A binder for this target, an ANR family transcriptional regulator from Sodalis, has to solve a mixed chemical problem. The helical surface it must cover offers a broad aromatic side chain and small alanines, which reward close apolar packing, but acidic and basic residues crowd around them, so a side chain that packs well can still meet the wrong charge. All structures and binding results described here were computed, and none was measured.

Target sequence: MTRSLYSHIARSAAIHENAGSLTQAANLWRQANELAVLKANLDWTSHRAHVCEARLSLAAKAARVRNGGNISHLTNSVI

Starting binder, 80 residues: NNSPGESLALRLAKAALKVARDNGLEPALIRPLEKMVEELEKMSPEEQRQEALDFLSSIPPEVMSPSLIAQVEREAEAMQ

The two are predicted to dock like this:
Amino acid sequence: MTRSLYSHIARSAAIHENAGSLTQAANLWRQANELAVLKANLDWTSHRAHVCEARLSLAAKAARVRNGGNISHLTNSVI
Amino acid sequence: NNSPGESLALRLAKAALKVARDNGLEPALIRPLEKMVEELEKMSPEEQRQEALDFLSSIPPEVMSPSLIAQVEREAEAMQ
């Protein structure tokens, strides 16, 4: 029985996502999406890639705040 | 009918969908599960096993916890 390349990449993407390696996870979810044929797999991998990318975007915004970026919402935060 | 009834893989996918709905898991998981069940019903048992298990193994624990996975397994056995 032969396992598909899709299944290896999607499983690896989930492992990296769970470990917090979001750059690698997003990349792997996008690779899985390129390999997907079934509609379920296309929809799932696209969604997971977007989730990982959204989390990376939040991390990038936080870094800009630390470097003098302008994010007014920090005045309302609680530790 | 005589060869399998339903394969274990198809039962697992149906059970995962039922458990996800019953526990109010996110629509972004539920919709692919619905599509997976629909697609699996058109496959051979060998393809069903590969595709179902590969999809289910791609679900991060944050999305479907180990306790919910155990519930899926129990539900699939009940469906026999």

In the starting model, the binder's L29, P32, F55, I59 and P60 gathered around the target's W44. Binder S58 packed on the target's A10 and W29 and hydrogen-bonded to W44. Around this center lay polar contacts: binder E26 with target R48, K35 with D43, E62 with R55, D54 with S7, and E39 with the backbone of K39. This design was the first template, and each step below was compared with the best design so far.

The first step combined two helix 3 mutations, Q to M at position 50 and F to P at position 55. Q50 had no steady target contact, whereas F55 packed on the target's W44. For the double variant, binding to the target probably deteriorated sharply, and the template was kept. No reliable contacts could be assigned afterwards. Proline cannot replace phenylalanine's aromatic surface against W44, which may have contributed, though the two mutations were not separated.

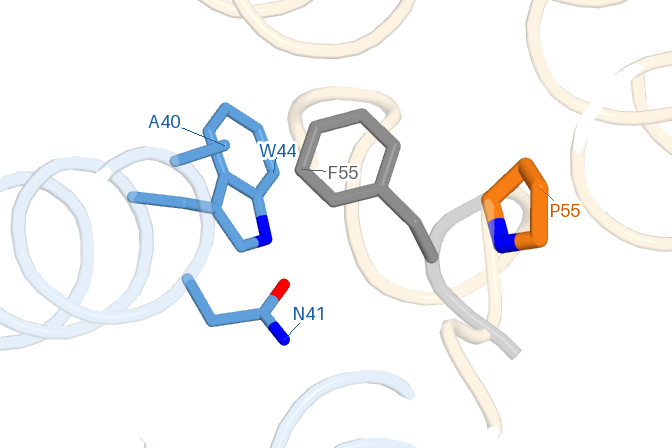
Close-up of F55P, with the old side chain in gray, the new one in orange and target residues A40, N41 and W44 in blue. These views use one predicted model apiece and draw its polar contacts as dashes; a bond that most other predictions lack is treated as absent in the text.

The next step was D to L at position 54, in helix 3. D54 had packed on the target's S7 and hydrogen-bonded to it. After D54L, the predicted affinity for the target was far lower, so the template did not change. The model gave no dependable placement for L54. Leucine cannot form a side-chain hydrogen bond, so the loss of that polar contact is a likely reason.

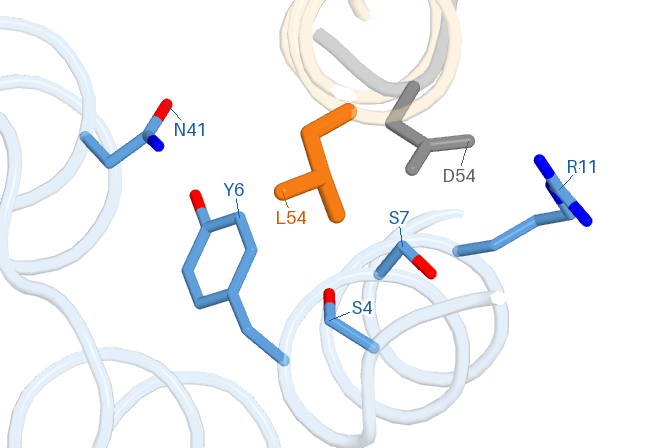
Close-up of D54L laid onto the earlier design's pose, with target residues S4, Y6, S7, R11 and N41.

At position 46, also in helix 3, E was changed to W. E46 had made no steady contact with the target. In terms of predicted binding, E46W was a large step backward from the template, which was retained. The docked arrangement could no longer be trusted, and the earlier contacts do not explain why.

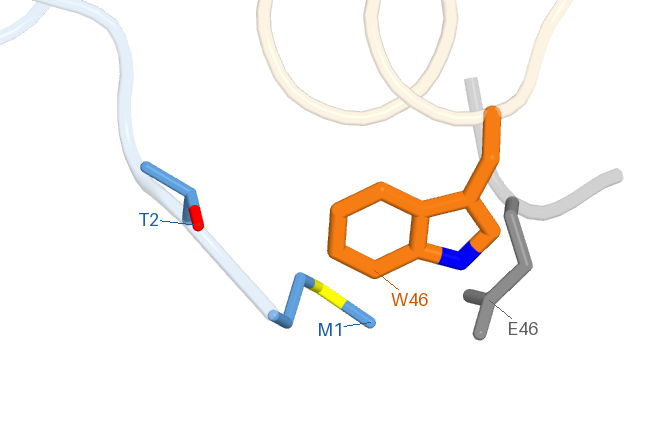
Close-up of E46W laid onto the earlier design's pose, with target residues M1 and T2.

Consider S to Y at position 57, in helix 3, where the serine only grazed the target's R11. The mutation was predicted to worsen binding severely, and the template stood. Y57 had no well-defined contacts. Tyrosine is much larger than serine, so crowding near R11 is a plausible cause.

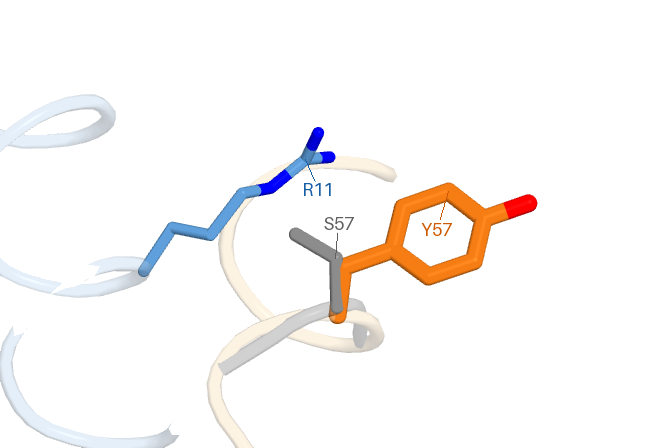
Close-up of S57Y, with target residue R11.

Four mutations came together next: E to K at position 39 in helix 2, Q to R at position 50 in helix 3, and P to N at position 61 and E to R at position 62 in a loop. E39 had packed on the target's L38 and K39 and hydrogen-bonded to the K39 backbone; P61 had packed on N18; E62 had paired with R55; Q50 had touched nothing steadily. For this combined variant, binding to the target probably deteriorated greatly, leaving the template in place. The predicted interface was too uncertain to read. E39K and E62R both put positive charge where the target is already positive, a likely source of repulsion, but no single mutation can be blamed.

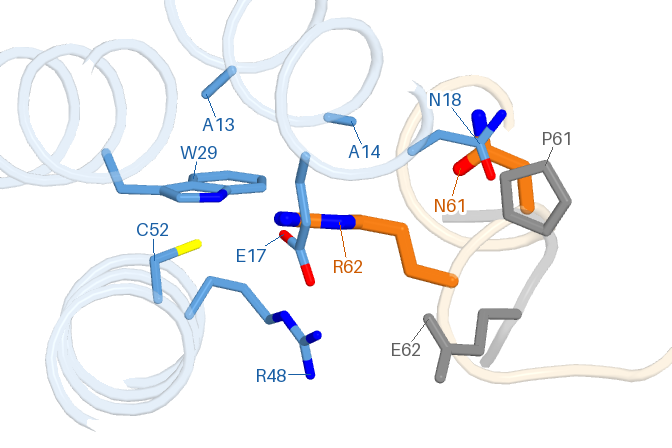
Close-up of P61N and E62R laid onto the earlier design's pose, with target residues A13, A14, E17, N18, W29, R48 and C52.

Another set of four changed P to L at position 32 and E to W at position 39, both in helix 2, with P to H at position 61 and E to F at position 62 in the loop. P32 had packed on the target's W44, and the other three residues had the contacts just described. After these mutations, the predicted affinity for the target was much lower, and the template was unchanged. No contact in the new model was secure. The loss of negative charge at positions 39 and 62, beside basic target residues, may have mattered, though the set hides individual effects.

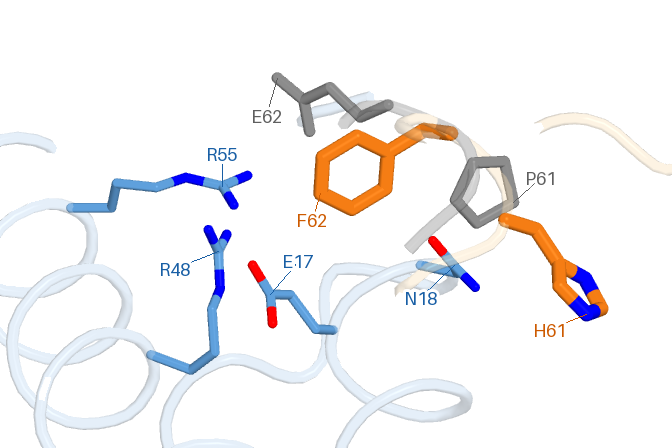
Close-up of P61H and E62F, with target residues E17, N18, R48 and R55.

The following step joined E to W at position 26 in a loop, K to Q at position 35 in helix 2, and E to V at position 51 and F to Y at position 55 in helix 3. E26 had paired with the target's R48, and K35 with D43 while packing on K39 and A40; E51 had packed on L38 and F55 on W44. In terms of predicted binding, the set was a major step backward from the template, which remained. The partners of all four new residues were unresolved. E26W and K35Q each removed a charge that had been paired, a possible reason that cannot be isolated here.

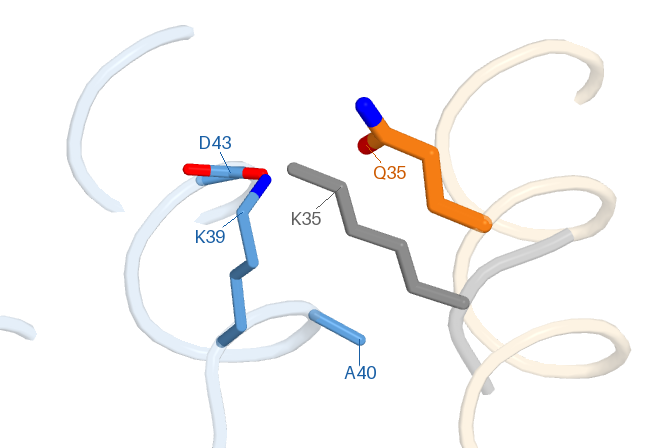
Close-up of K35Q, with target residues K39, A40 and D43.

Consider K to E at position 35 alone, again in helix 2, where the lysine packed on the target's K39 and A40 and paired with D43. The mutation was predicted to improve binding, and K35E became the new template. E35 kept the packing but paired with K39 instead, leaving it close to the like charge of D43. Binder E62 also gained a salt bridge with target R48, and this extra charge pairing may account for the gain.

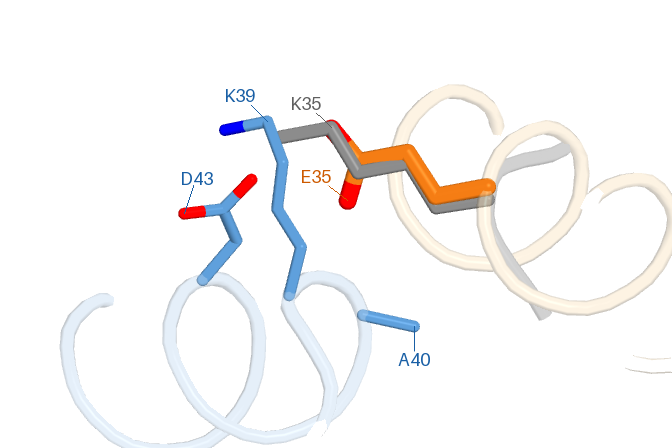
Close-up of K35E, with target residues K39, A40 and D43.

On this template, S was changed to F at position 58 in helix 3. S58 packed on the target's A10 and W29 and hydrogen-bonded to W44 through both its side chain and its backbone. For the S58F variant, binding to the target probably deteriorated heavily, and the K35E template was kept. F58 could not be placed with confidence. Phenylalanine is bulkier and has no hydroxyl group, so it probably suited this small, polar contact poorly.

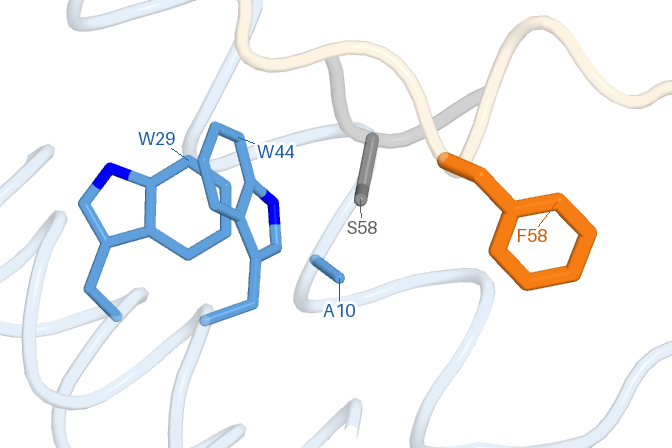
Close-up of S58F laid onto the earlier design's pose, with target residues A10, W29 and W44.

The next mutation was R to V at position 49, in helix 3, where the arginine had no steady target contact. After R49V, the predicted affinity for the target was about the same, and the template was not replaced. V49 made no steady contact either, which fits the absence of an effect.

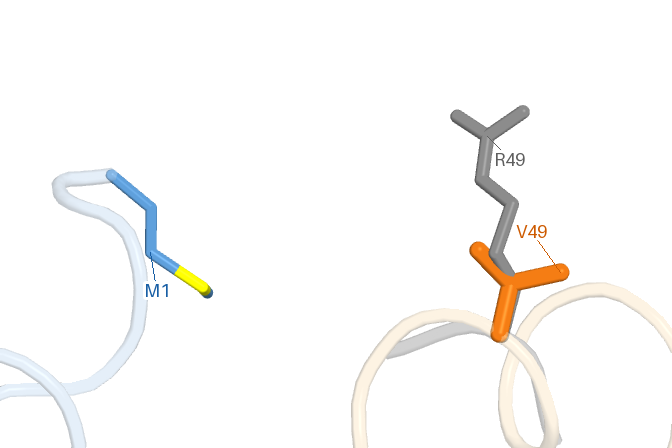
Close-up of R49V, with target residue M1.

Two mutations followed together: A to N at position 28 in helix 2 and L to E at position 53 in helix 3. A28 packed on the target's H47, while L53 had no steady contact. In terms of predicted binding, the pair was an improvement over the template and was carried forward. N28 still packed on H47, and E53 formed a salt bridge with the target's R3. P32 now also reached D43 and H47, and E39 gained a hydrogen bond to the backbone of A40, although E62 lost its pairing with R48 and S58 its backbone hydrogen bond to W44. The new opposite-charge pair is a reasonable explanation, but the two mutations were not tested apart.

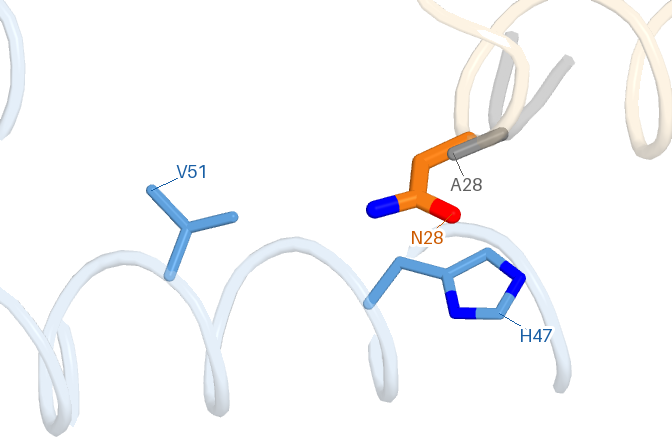
Close-up of A28N, with target residues H47 and V51.

Consider S to N at position 3, in a loop away from the target. The mutation was predicted to leave binding essentially alone, so the template stayed. Neither side chain had a steady target contact, in keeping with that result.

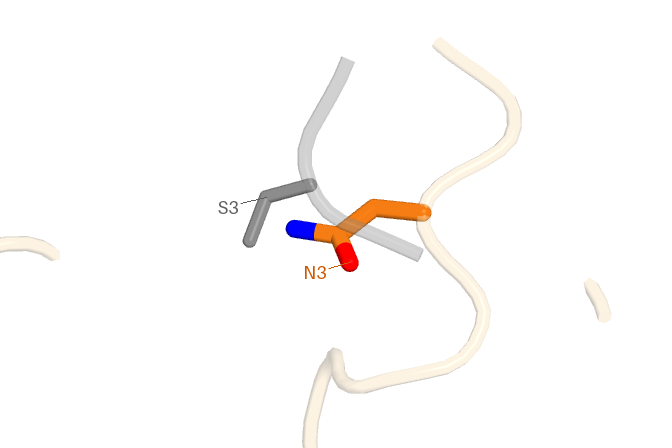
Close-up of S3N, with no target residue close enough to be drawn.

Four more mutations were combined: E to W at position 35 in helix 2, R to L at position 49 and Q to Y at position 50 in helix 3, and I to V at position 59 in a loop. E35 packed on the target's K39 and A40 and paired with K39, and I59 packed on W44; the other two lacked steady contacts. For this variant, binding to the target probably deteriorated by a wide margin, and the template held. The new contacts were indeterminate. Tryptophan's bulk and lack of charge at position 35 may have been unsuitable, but the other changes obscure its share.

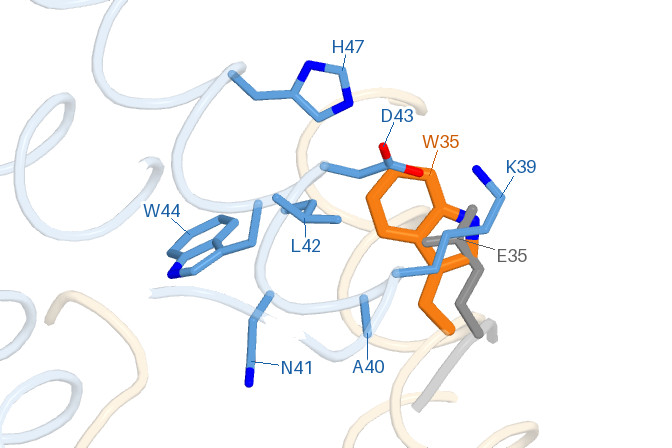
Close-up of E35W laid onto the earlier design's pose, with target residues K39, A40, N41, L42, D43, W44 and H47.

In helix 2, N was then changed to A at position 28 and P to I at position 32. N28 packed on the target's H47, and P32 on D43, W44 and H47. After the two mutations, the predicted affinity for the target was lower, and the template was retained. A28 still packed on H47, while I32 met A40, D43 and W44. Elsewhere, some contacts appeared and others vanished, including that of I59 with W44. This mixed exchange does not clearly explain the decline.

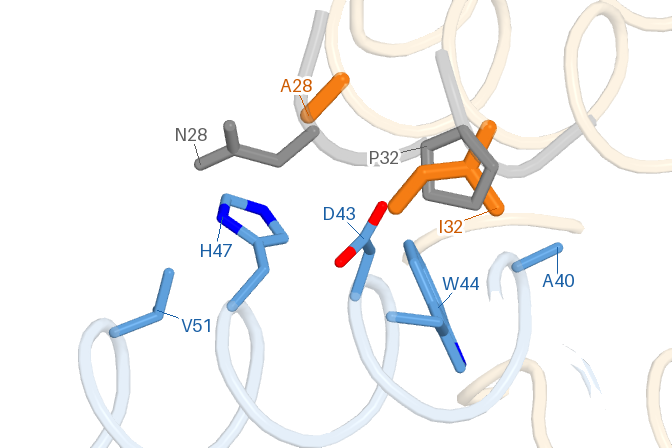
Close-up of N28A and P32I, with target residues A40, D43, H47, V51 and W44.

The next set was E to I at position 35 in helix 2, E to A at position 51 and S to G at position 57 in helix 3, and E to N at position 62 in the loop. E35 sat as before, E51 packed on the target's L38, S57 packed on R11, and E62 paired with R55 but lay near the like charge of E17. In terms of predicted binding, the set was an improvement over the template and replaced it. I35 packed on K39, A40 and D43; A51 and G57 kept only slight contact with L38 and R11, and N62 with E17 and N18. Some contacts were lost, including the hydrogen bond from D54 to S7. Removing negative charge near D43 and E17 may have outweighed those losses, though no mutation can be credited alone.

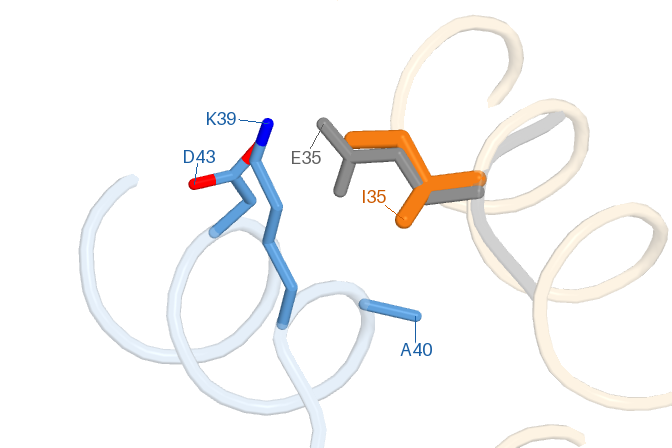
Close-up of E35I, with target residues K39, A40 and D43.

Consider V to I at position 37, in helix 2, where the valine had no steady target contact. The mutation was predicted to leave binding about the same, and the template was kept. I37 also lacked a steady contact, consistent with so small a change in an apolar side chain.

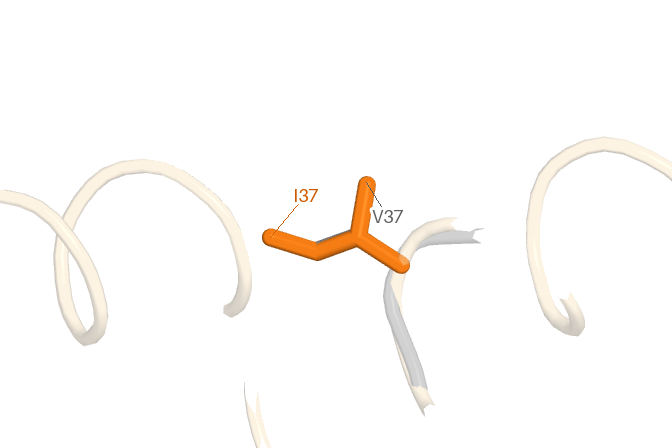
Close-up of V37I, with no target residue close enough to be drawn.

Another combined step changed K to A at position 42 in helix 2, G to S at position 57 and S to G at position 58 in helix 3, and V to F at position 63 in a loop. K42 had no steady contact, G57 lay lightly against the target's R11, and V63 lightly against E17, W44 and R48. S58 packed on A10 and W29 and hydrogen-bonded to W44. For this variant, binding to the target probably deteriorated drastically, and the template survived. No new contact was reliable. Glycine has no side chain to replace serine's hydrogen bond, a possible factor among four changes.

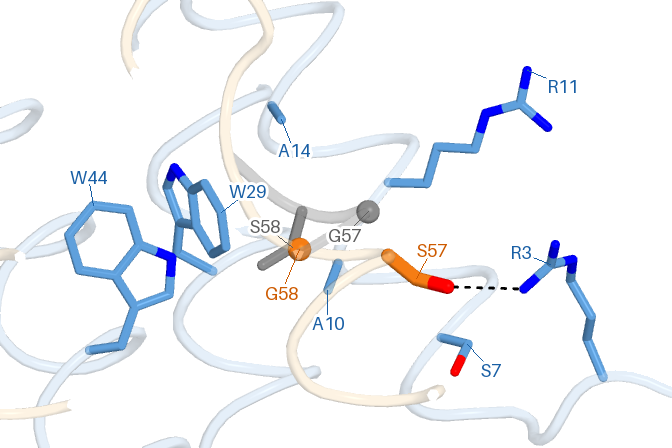
Close-up of G57S and S58G, with target residues R3, S7, A10, R11, A14, W29 and W44.

The best design overall was therefore the one carrying A28N, K35I, E51A, L53E, S57G and E62N relative to the start, with predicted binding far better than the starting design's.

Final binder: NNSPGESLALRLAKAALKVARDNGLEPNLIRPLEIMVEELEKMSPEEQRQAAEDFLGSIPPNVMSPSLIAQVEREAEAMQ

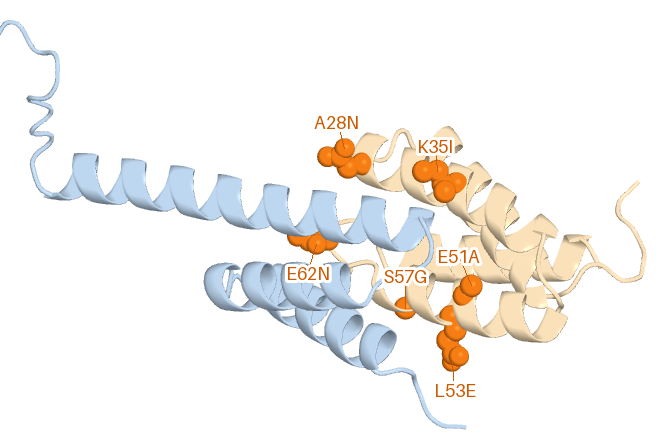
The whole final complex, with the target in pale blue, the binder in pale orange and the side chains that differ from the start as orange spheres.

The predictions favor a binder that surrounds the target's W44 with apolar side chains, here L29, P32, F55, I59 and P60, while S58 supplies a small, polar contact beside A10 and W29. Replacing S58 with phenylalanine alone was very unfavorable, and glycine there also appeared in a failed set. Position 54 favors aspartate over leucine; in the final model D54 hydrogen-bonds to the target's S4 and packs on Y6. Near K39 and R48, acidic E39 and E26 look suitable, although their replacements were tested only in groups.

Position 35 must pack on K39 and A40 beside acidic D43. Glutamate was predicted to be better than lysine there, and isoleucine belonged to a set that improved further, whereas glutamine and tryptophan appeared only in failed sets. Asparagine at position 28 and glutamate at position 53 arrived together, so their separate value is unknown. What to avoid is added bulk at positions 57 and 58 and, more tentatively, positive charge at positions 39 and 62. Positions without target contact are not automatically free: S3N, V37I and R49V changed little, but E46W was predicted to be severely harmful.